Editing a nanobody against a Macrococcus protein

Our target was the divergent 4Fe-4S mono-cluster domain-containing protein from Macrococcus.

The target sequence: MSKSYRNKDITVHFEASRCIHATECVRGLPQVFDVDKRPWINVDNASKEDITEVIMRCPSGALTFTREDHFMESYPTTVIRTGPDDELYVKGNIELHHNGEMLYLNRAALKPQGNQLFYTKSLADREDKTAYYKS

The starting nanobody: QVQLVETGGGLVQPGGSLRLSCTASGFTLSRYFLTWYRQAPGKQRELVAVIWPEDDDTNYTDSVRGRFTISRDNTKNMVYLQMNSLKPEDTAVYYCNVFLGRSWGQGTQVTVSS

Here is the predicted structure of the unmutated complex.
Amino acid sequence: MSKSYRNKDITVHFEASRCIHATECVRGLPQVFDVDKRPWINVDNASKEDITEVIMRCPSGALTFTREDHFMESYPTTVIRTGPDDELYVKGNIELHHNGEMLYLNRAALKPQGNQLFYTKSLADREDKTAYYKS
Amino acid sequence: QVQLVETGGGLVQPGGSLRLSCTASGFTLSRYFLTWYRQAPGKQRELVAVIWPEDDDTNYTDSVRGRFTISRDNTKNMVYLQMNSLKPEDTAVYYCNVFLGRSWGQGTQVTVSS
Repeated sequence: MSKSYRNKDITVHFEASRCIHATECVRGLPQVFDVDKRPWINVDNASKEDITEVIMRCPSGALTFTREDHFMESYPTTVIRTGPDDELYVKGNIELHHNGEMLYLNRAALKPQGNQLFYTKSLADREDKTAYYKS
Repeated sequence: QVQLVETGGGLVQPGGSLRLSCTASGFTLSRYFLTWYRQAPGKQRELVAVIWPEDDDTNYTDSVRGRFTISRDNTKNMVYLQMNSLKPEDTAVYYCNVFLGRSWGQGTQVTVSS
């Protein structure tokens, strides 16, 4: 479930099914990532470098990028950390094999269960009845 | 106060159909990404369908593609999920939400059983 948002310098890719609502994007660059706008990602409102830096904070890898200058996300060490719902947050240069398929990725939230691979957060947090949206 | 209300669930035989509805009070649903999620017992919630506000483009998880249709009615501030050719594996509580919404409704139970 993906969309792309581009200008001459950068293309931002968004995969809705991987989004865990971590909100790093809307907090980091609200002029670029604004849920009250159409489109909600406006890549003209910041430099490609600033957009790249904020995208790299997305823990699930729902946001990725392609740059015209061929800058590539890459890491000297792969880091894995556990989360409180038994998920794994992975960050690195990753080749992931699952059910006969291979994925290249740099960031992901993983919690395998049957054919499901990616973490999609439980509803335990629904006790917070505050809706999030920007005015 | 913002609240989300899902309706239209029920018990249905395999191959049957249901139409789920979502309403909100306190904001306009049609301005945002509108999503349907489901959660089956003992499983994580799954994004099932999305409708994008800028072009009304839709997408679905593979297990429901061709059987489920997300739509909206801007005049009624409502979003729908038409579910056809229902299977036992579609049994879950179904929730609507806006993208990045932190408030969830109670959901509506769909049970597909002979």

All the structures and binding outcomes here were predicted by computation, and none was measured.

We began with E54D, numbering residues sequentially along each chain. In the binder's CDR2 loop, E54 rested against the target's P39. The variant ranked lower than the starting design and gave no reliable pose. Aspartate keeps the charge but is one carbon shorter, so reach may have mattered here.

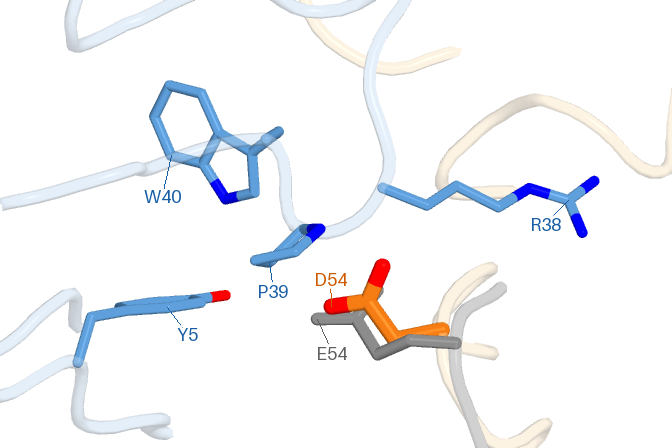
Binder edit E54D, with the old side chain in gray, the new one in orange, and target residues Y5, R38, P39 and W40 in blue. Here and below, any dashes link polar atoms that lie close in one sampled model; only those that persist from model to model count as bonds in the text.

E54M replaced that same glutamate beside the target's P39 with a long, uncharged side chain. The predicted effect was strongly negative, and again the binder could not be placed with confidence. Taken together, these variants suggested that the position needed both length and an acidic tip, so E54 stayed.

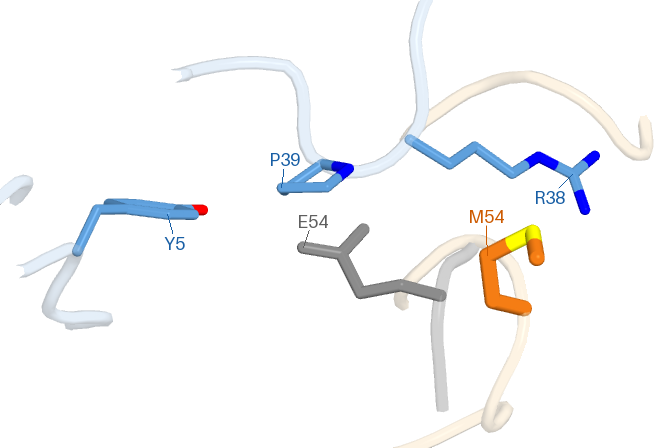
Binder edit E54M, laid onto the earlier design's pose, near target Y5, R38 and P39.

Over in CDR1, F27L changed a phenylalanine that had no consistent contact with the target. It ranked lower than the start and was dropped. There was no trustworthy pose to explain why, although the ring may have helped support the loop.

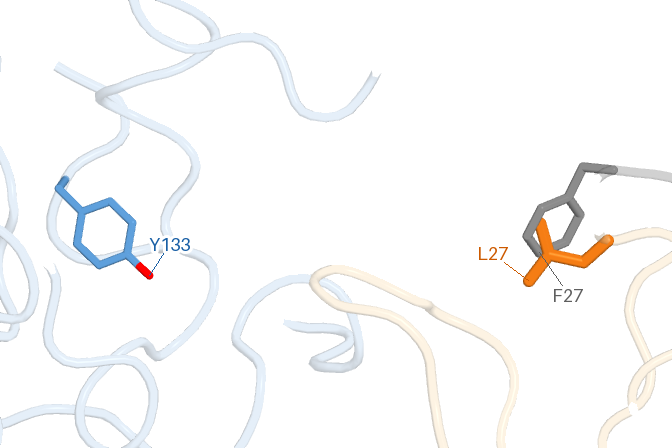
Binder edit F27L, shown with target Y133.

Next came P53E, at a CDR2 proline lying against the target's R38. The predicted effect was positive, and this became the best design so far. The glutamate touched target R38 and P39 and hydrogen-bonded to the backbone of W40, while the binder's W52 gained contact with target F14. A proline side chain cannot make that hydrogen bond, which probably accounted for part of the gain.

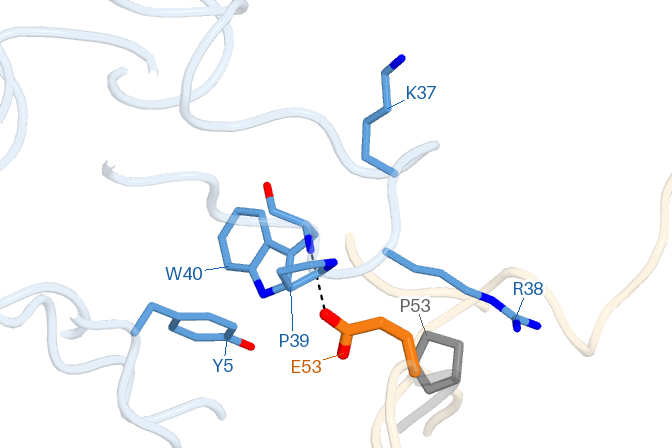
Binder edit P53E among target Y5, K37, R38, P39 and W40.

In that design, D57 of CDR2 only grazed the target's K3, and D57W put a bulky aromatic ring in its place. The variant ranked far lower and was discarded. With no dependable pose, we could only infer that the added bulk, the lost charge or both suited the nearby lysine poorly.

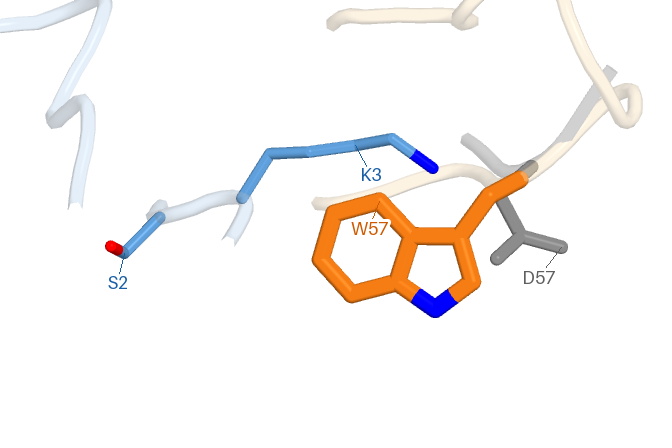
Binder edit D57W beside target S2 and K3.

The following variant combined D57E with G101R and R102Y in CDR3. D57 had its faint contact with target K3, G101 had no regular partner, and R102 sat near another positive charge, the target's K129. The combination ranked higher, and all three edits were carried forward. E57 formed a salt bridge with target K3, R101 lay against target V35 and paired with D36, and Y102 made no lasting contact. Elsewhere, the binder's F99 reached target H21, and a hydrogen bond to target Q113 passed from binder G42 to Q44. Better charge matching was a plausible reason, though no single edit could take the credit.

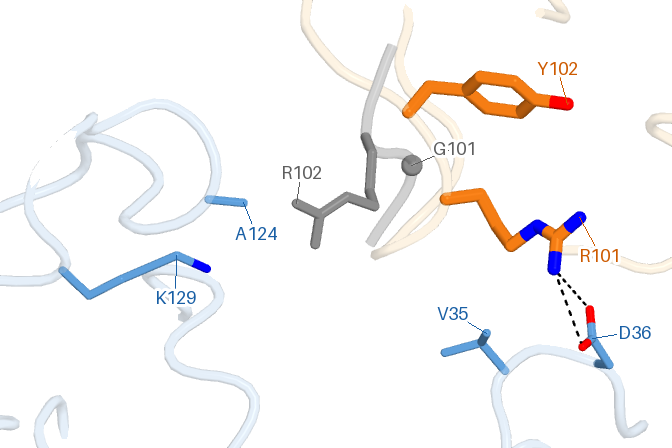
Binder edits G101R and R102Y with target V35, D36, A124 and K129.

Back in CDR1, R31T removed an arginine that hydrogen-bonded to the backbone of the target's D36. Its predicted effect was positive, making it the best design so far. Threonine merely brushed target K37 and R38, and the binder's Q44 lost its packing against target Q113, so the contacts did not explain the gain. Perhaps it helped to remove a positive charge beside those basic target residues.

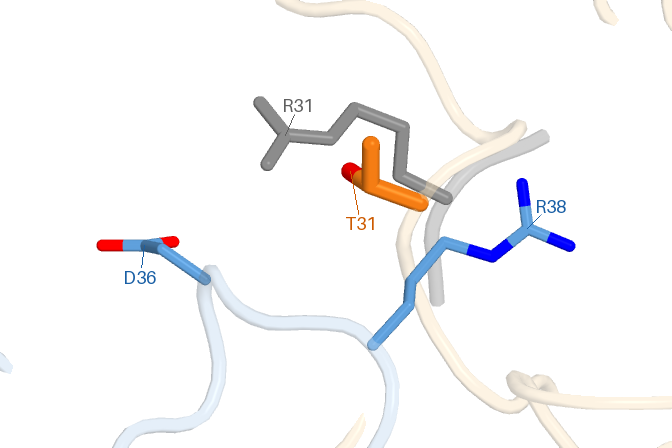
Binder edit R31T near target D36 and R38.

Then three aromatic residues changed together, through F33L, F99I and Y102N. F33 in CDR1 had touched target F14 and W40, F99 in CDR3 had spread across target F14, C19, H21, V35 and W40, and Y102 had no steady partner. This variant ranked higher and became the best design so far.

L33 now only skimmed its old partners, I99 kept just target F14, and R101 lost its salt bridge. But N102 hydrogen-bonded to the backbone of target H21. The binder's L100 also bonded to H21 through its own backbone, and gained target C19 while losing V26. Smaller side chains may have let CDR3 settle against the target's loop, although the edits were not tested separately.

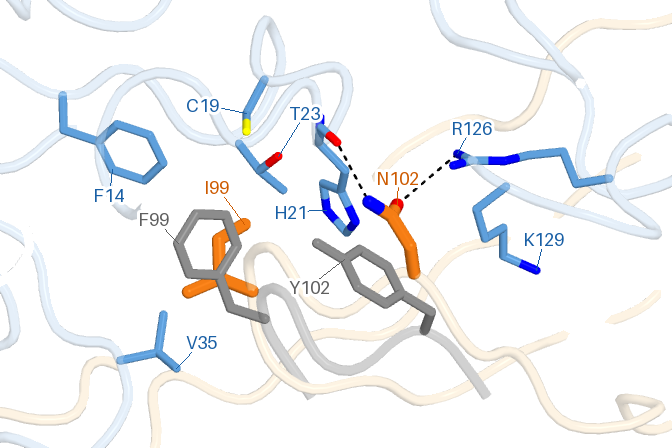
Binder edits F99I and Y102N with target F14, C19, H21, T23, V35, R126 and K129.

Another combination brought together E53D, L100R and S103L. By now, E53 lay along target R38, P39 and W40, with hydrogen bonds to Y5, R38 and W40. In CDR3, L100 nestled among target C19, H21, T23, C25, V35 and W40, while S103 made no regular contact. The predicted effect was strongly negative, and none of the edits was kept. No reliable pose emerged. Forcing a charged arginine into a largely nonpolar patch was a likely problem, but shortening E53 or changing S103 could also have contributed.

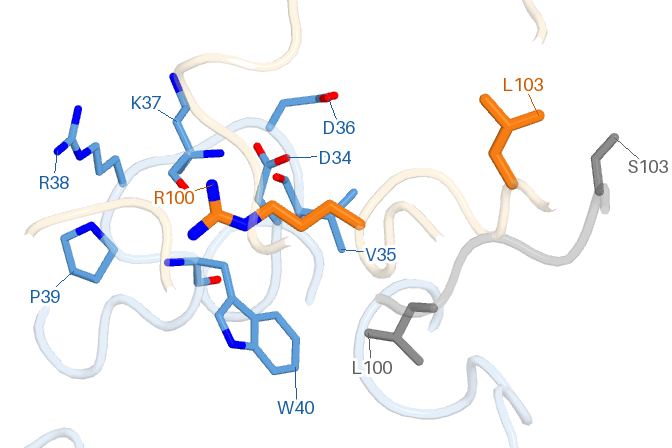
Binder edits L100R and S103L, laid onto the earlier design's pose, with the target stretch from D34 to W40.

R101G restored the original glycine at a CDR3 position that now held target H21 through a backbone hydrogen bond. It ranked lower, so arginine stayed. Glycine kept that bond, and the binder even gained contacts, from V2 and F27 to target Y133 and from T31 to target R38. However, L100 lost target C19. A more flexible loop may have held that leucine less securely.

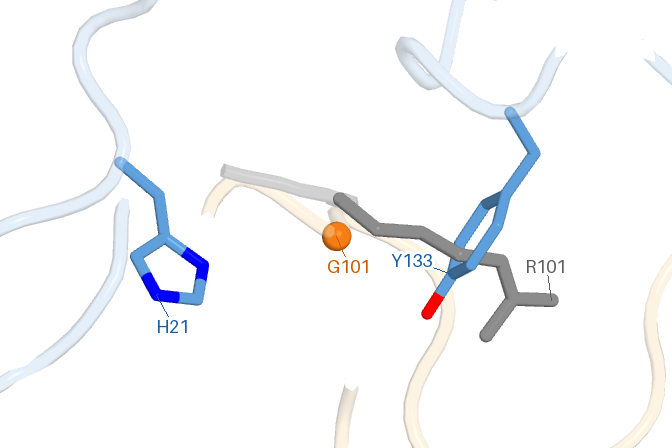
Binder edit R101G with target H21 and Y133.

What about reversing a charge? E57K changed the glutamate that lay against target K3 and formed a salt bridge with it. This variant ranked far lower and was set aside. The new lysine found no stable partner, probably because K3 repelled it. In CDR3, R101 regained its salt bridge with target D36, but R101 and N102 lost their bonds to target H21, and L100 lost target C25.

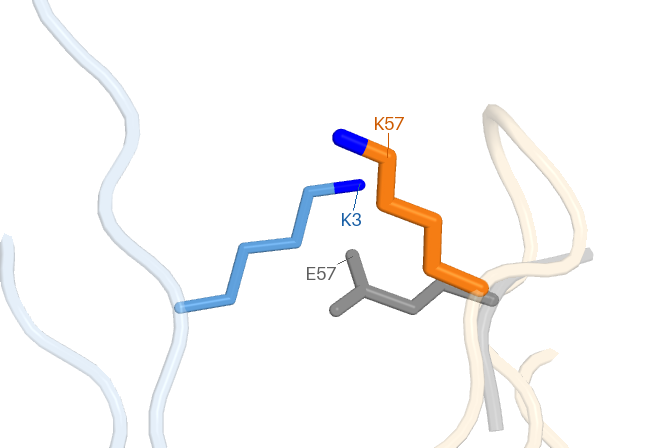
Binder edit E57K and target K3.

L33K placed a lysine in CDR1 where leucine lightly touched the target's F14 and W40. Here the predicted effect was strongly negative, and leucine remained. The model could not settle on a pose, but a charge beside those rings would probably have been cut off from water with no acidic partner to compensate.

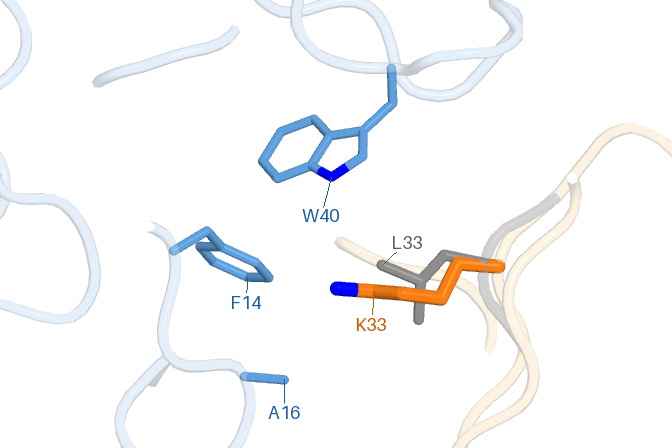
Binder edit L33K, laid onto the earlier design's pose, near target F14, A16 and W40.

D55T, R101S and N102V then arrived together. D55 in CDR2 had a salt bridge with target K3, while R101 and N102 both hydrogen-bonded to target H21. The variant ranked far lower than the best design so far and went no further. T55 hardly reached K3, S101 kept the backbone bond, and V102 made no consistent contact. The binder's L100 also lost target C19 and C25 and its bond to H21. Loosening both loops at once may have been the cause, but the blame could not be divided.

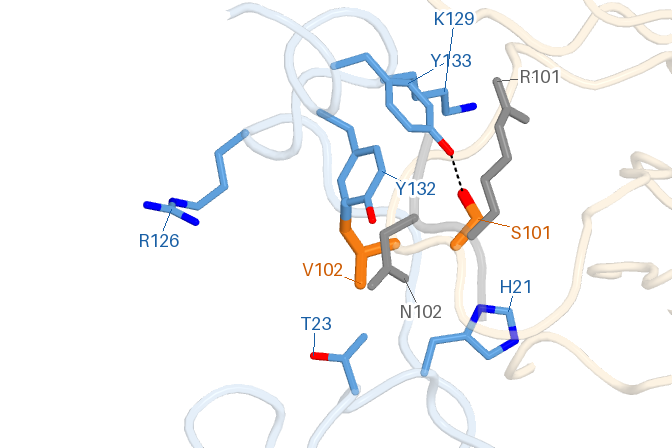
Binder edits N102V and R101S with target H21, T23, R126, K129, Y132 and Y133.

Position 55 changed again in a variant carrying Y32H, D55S and S103D. Y32 in CDR1 had rested against target V35 and D36 and hydrogen-bonded to D36, D55 had paired with target K3, and S103 had no regular partner. The predicted effect was roughly neutral, leaving the best design so far in place. H32 kept the hydrogen bond, while S55 and D103 made no steady contacts. The D55 salt bridge therefore seemed dispensable, unless the other edits made up for its loss.

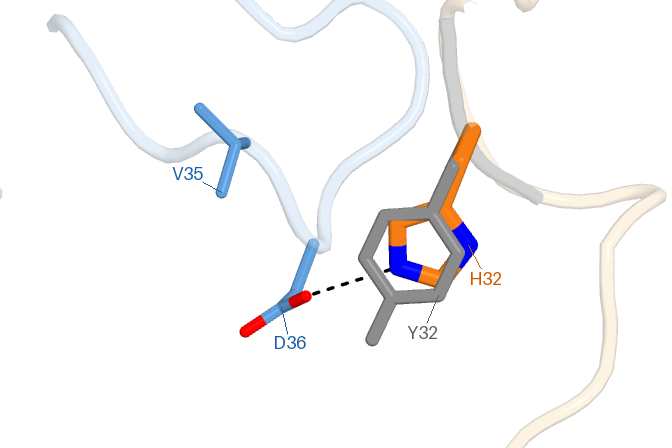
Binder edit Y32H beside target V35 and D36.

L33I exchanged the leucine at the edge of target F14 and W40 for its isomer. The result ranked lower, and L33 was retained. Isoleucine pressed against W40, and binder K43 gained target Q116. But the binder's Y37 lost a hydrogen bond to target H21, W52 lost target M1, and L100 lost target C19. Branching closer to the backbone may have nudged the surrounding interface out of place.

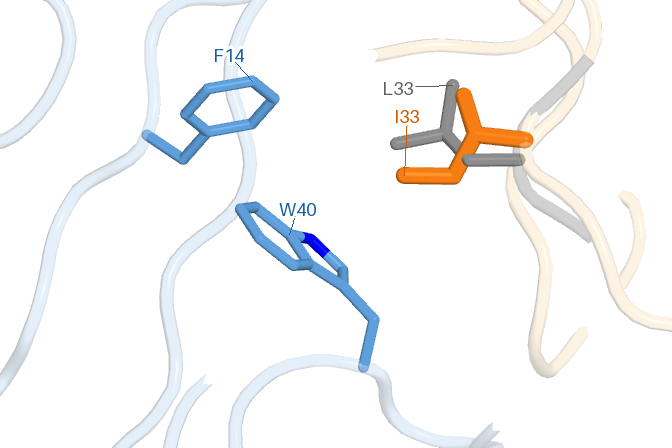
Binder edit L33I with target F14 and W40.

With N59L, a CDR2 asparagine lying against the target's M1 became a nonpolar residue of similar size. The predicted effect was strongly negative, so asparagine stayed. Leucine still touched M1, but the binder's W52 no longer did, and E53 lost its hydrogen bond to target Y5. The change in shape or polarity possibly disturbed how CDR2 sat on the target.

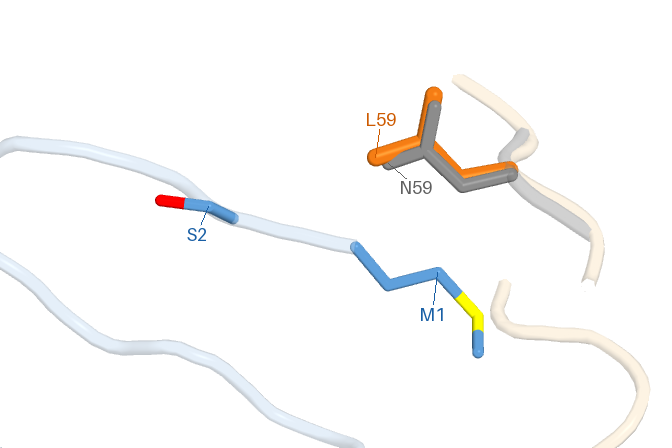
Binder edit N59L beside target M1 and S2.

The best design overall was therefore the one reached with F33L, F99I and Y102N. It differed from the start by R31T, F33L, P53E, D57E, F99I, G101R and R102N, ranked far higher, and had a confidently predicted interface.

Its sequence: QVQLVETGGGLVQPGGSLRLSCTASGFTLSTYLLTWYRQAPGKQRELVAVIWEEDDETNYTDSVRGRFTISRDNTKNMVYLQMNSLKPEDTAVYYCNVILRNSWGQGTQVTVSS

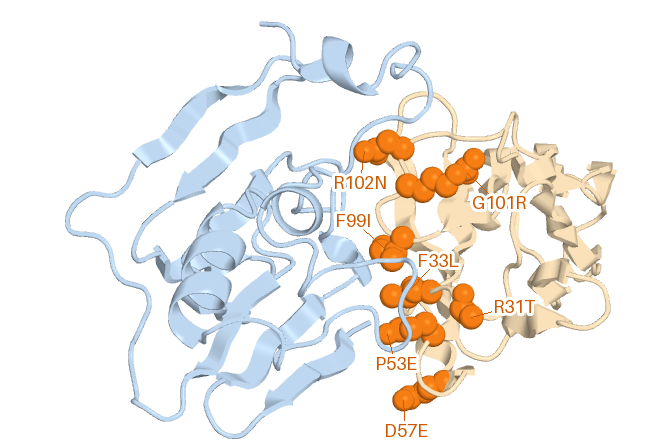
The whole final complex, with the target in pale blue, the binder in pale orange, and side chains that differ from the start as orange spheres.

So what did this target want from a binder? In CDR2, the predictions favored glutamates at 53 and 54, along the target's R38 to W40 stretch, and an acid at 57 facing target K3. They also favored keeping N59, which joined W52 against target M1. In CDR3, they favored L100 seated in the largely nonpolar patch around target C19, C25, V35 and W40, with positions 100 to 102 hydrogen-bonded to target H21. Arginine was preferred to glycine at 101, while I99 and N102 earned their places only as part of a group.

In CDR1, the predictions favored threonine over arginine at 31 and leucine at 33, with a hydrogen-bonding ring at 32 facing target D36. The framework carried part of the modelled interface too, notably through Y37, Q39, Q44, R45, L47 and W104, though no edit tested them.

The predictions argued against a positive charge at binder positions 33 and 57, and possibly 100, and against tryptophan at 57. They also disfavored shortening or neutralizing E54 and putting leucine at 27 or 59. Overall, they favored matched charges and well-seated loops, even where an individual side chain gave up contacts.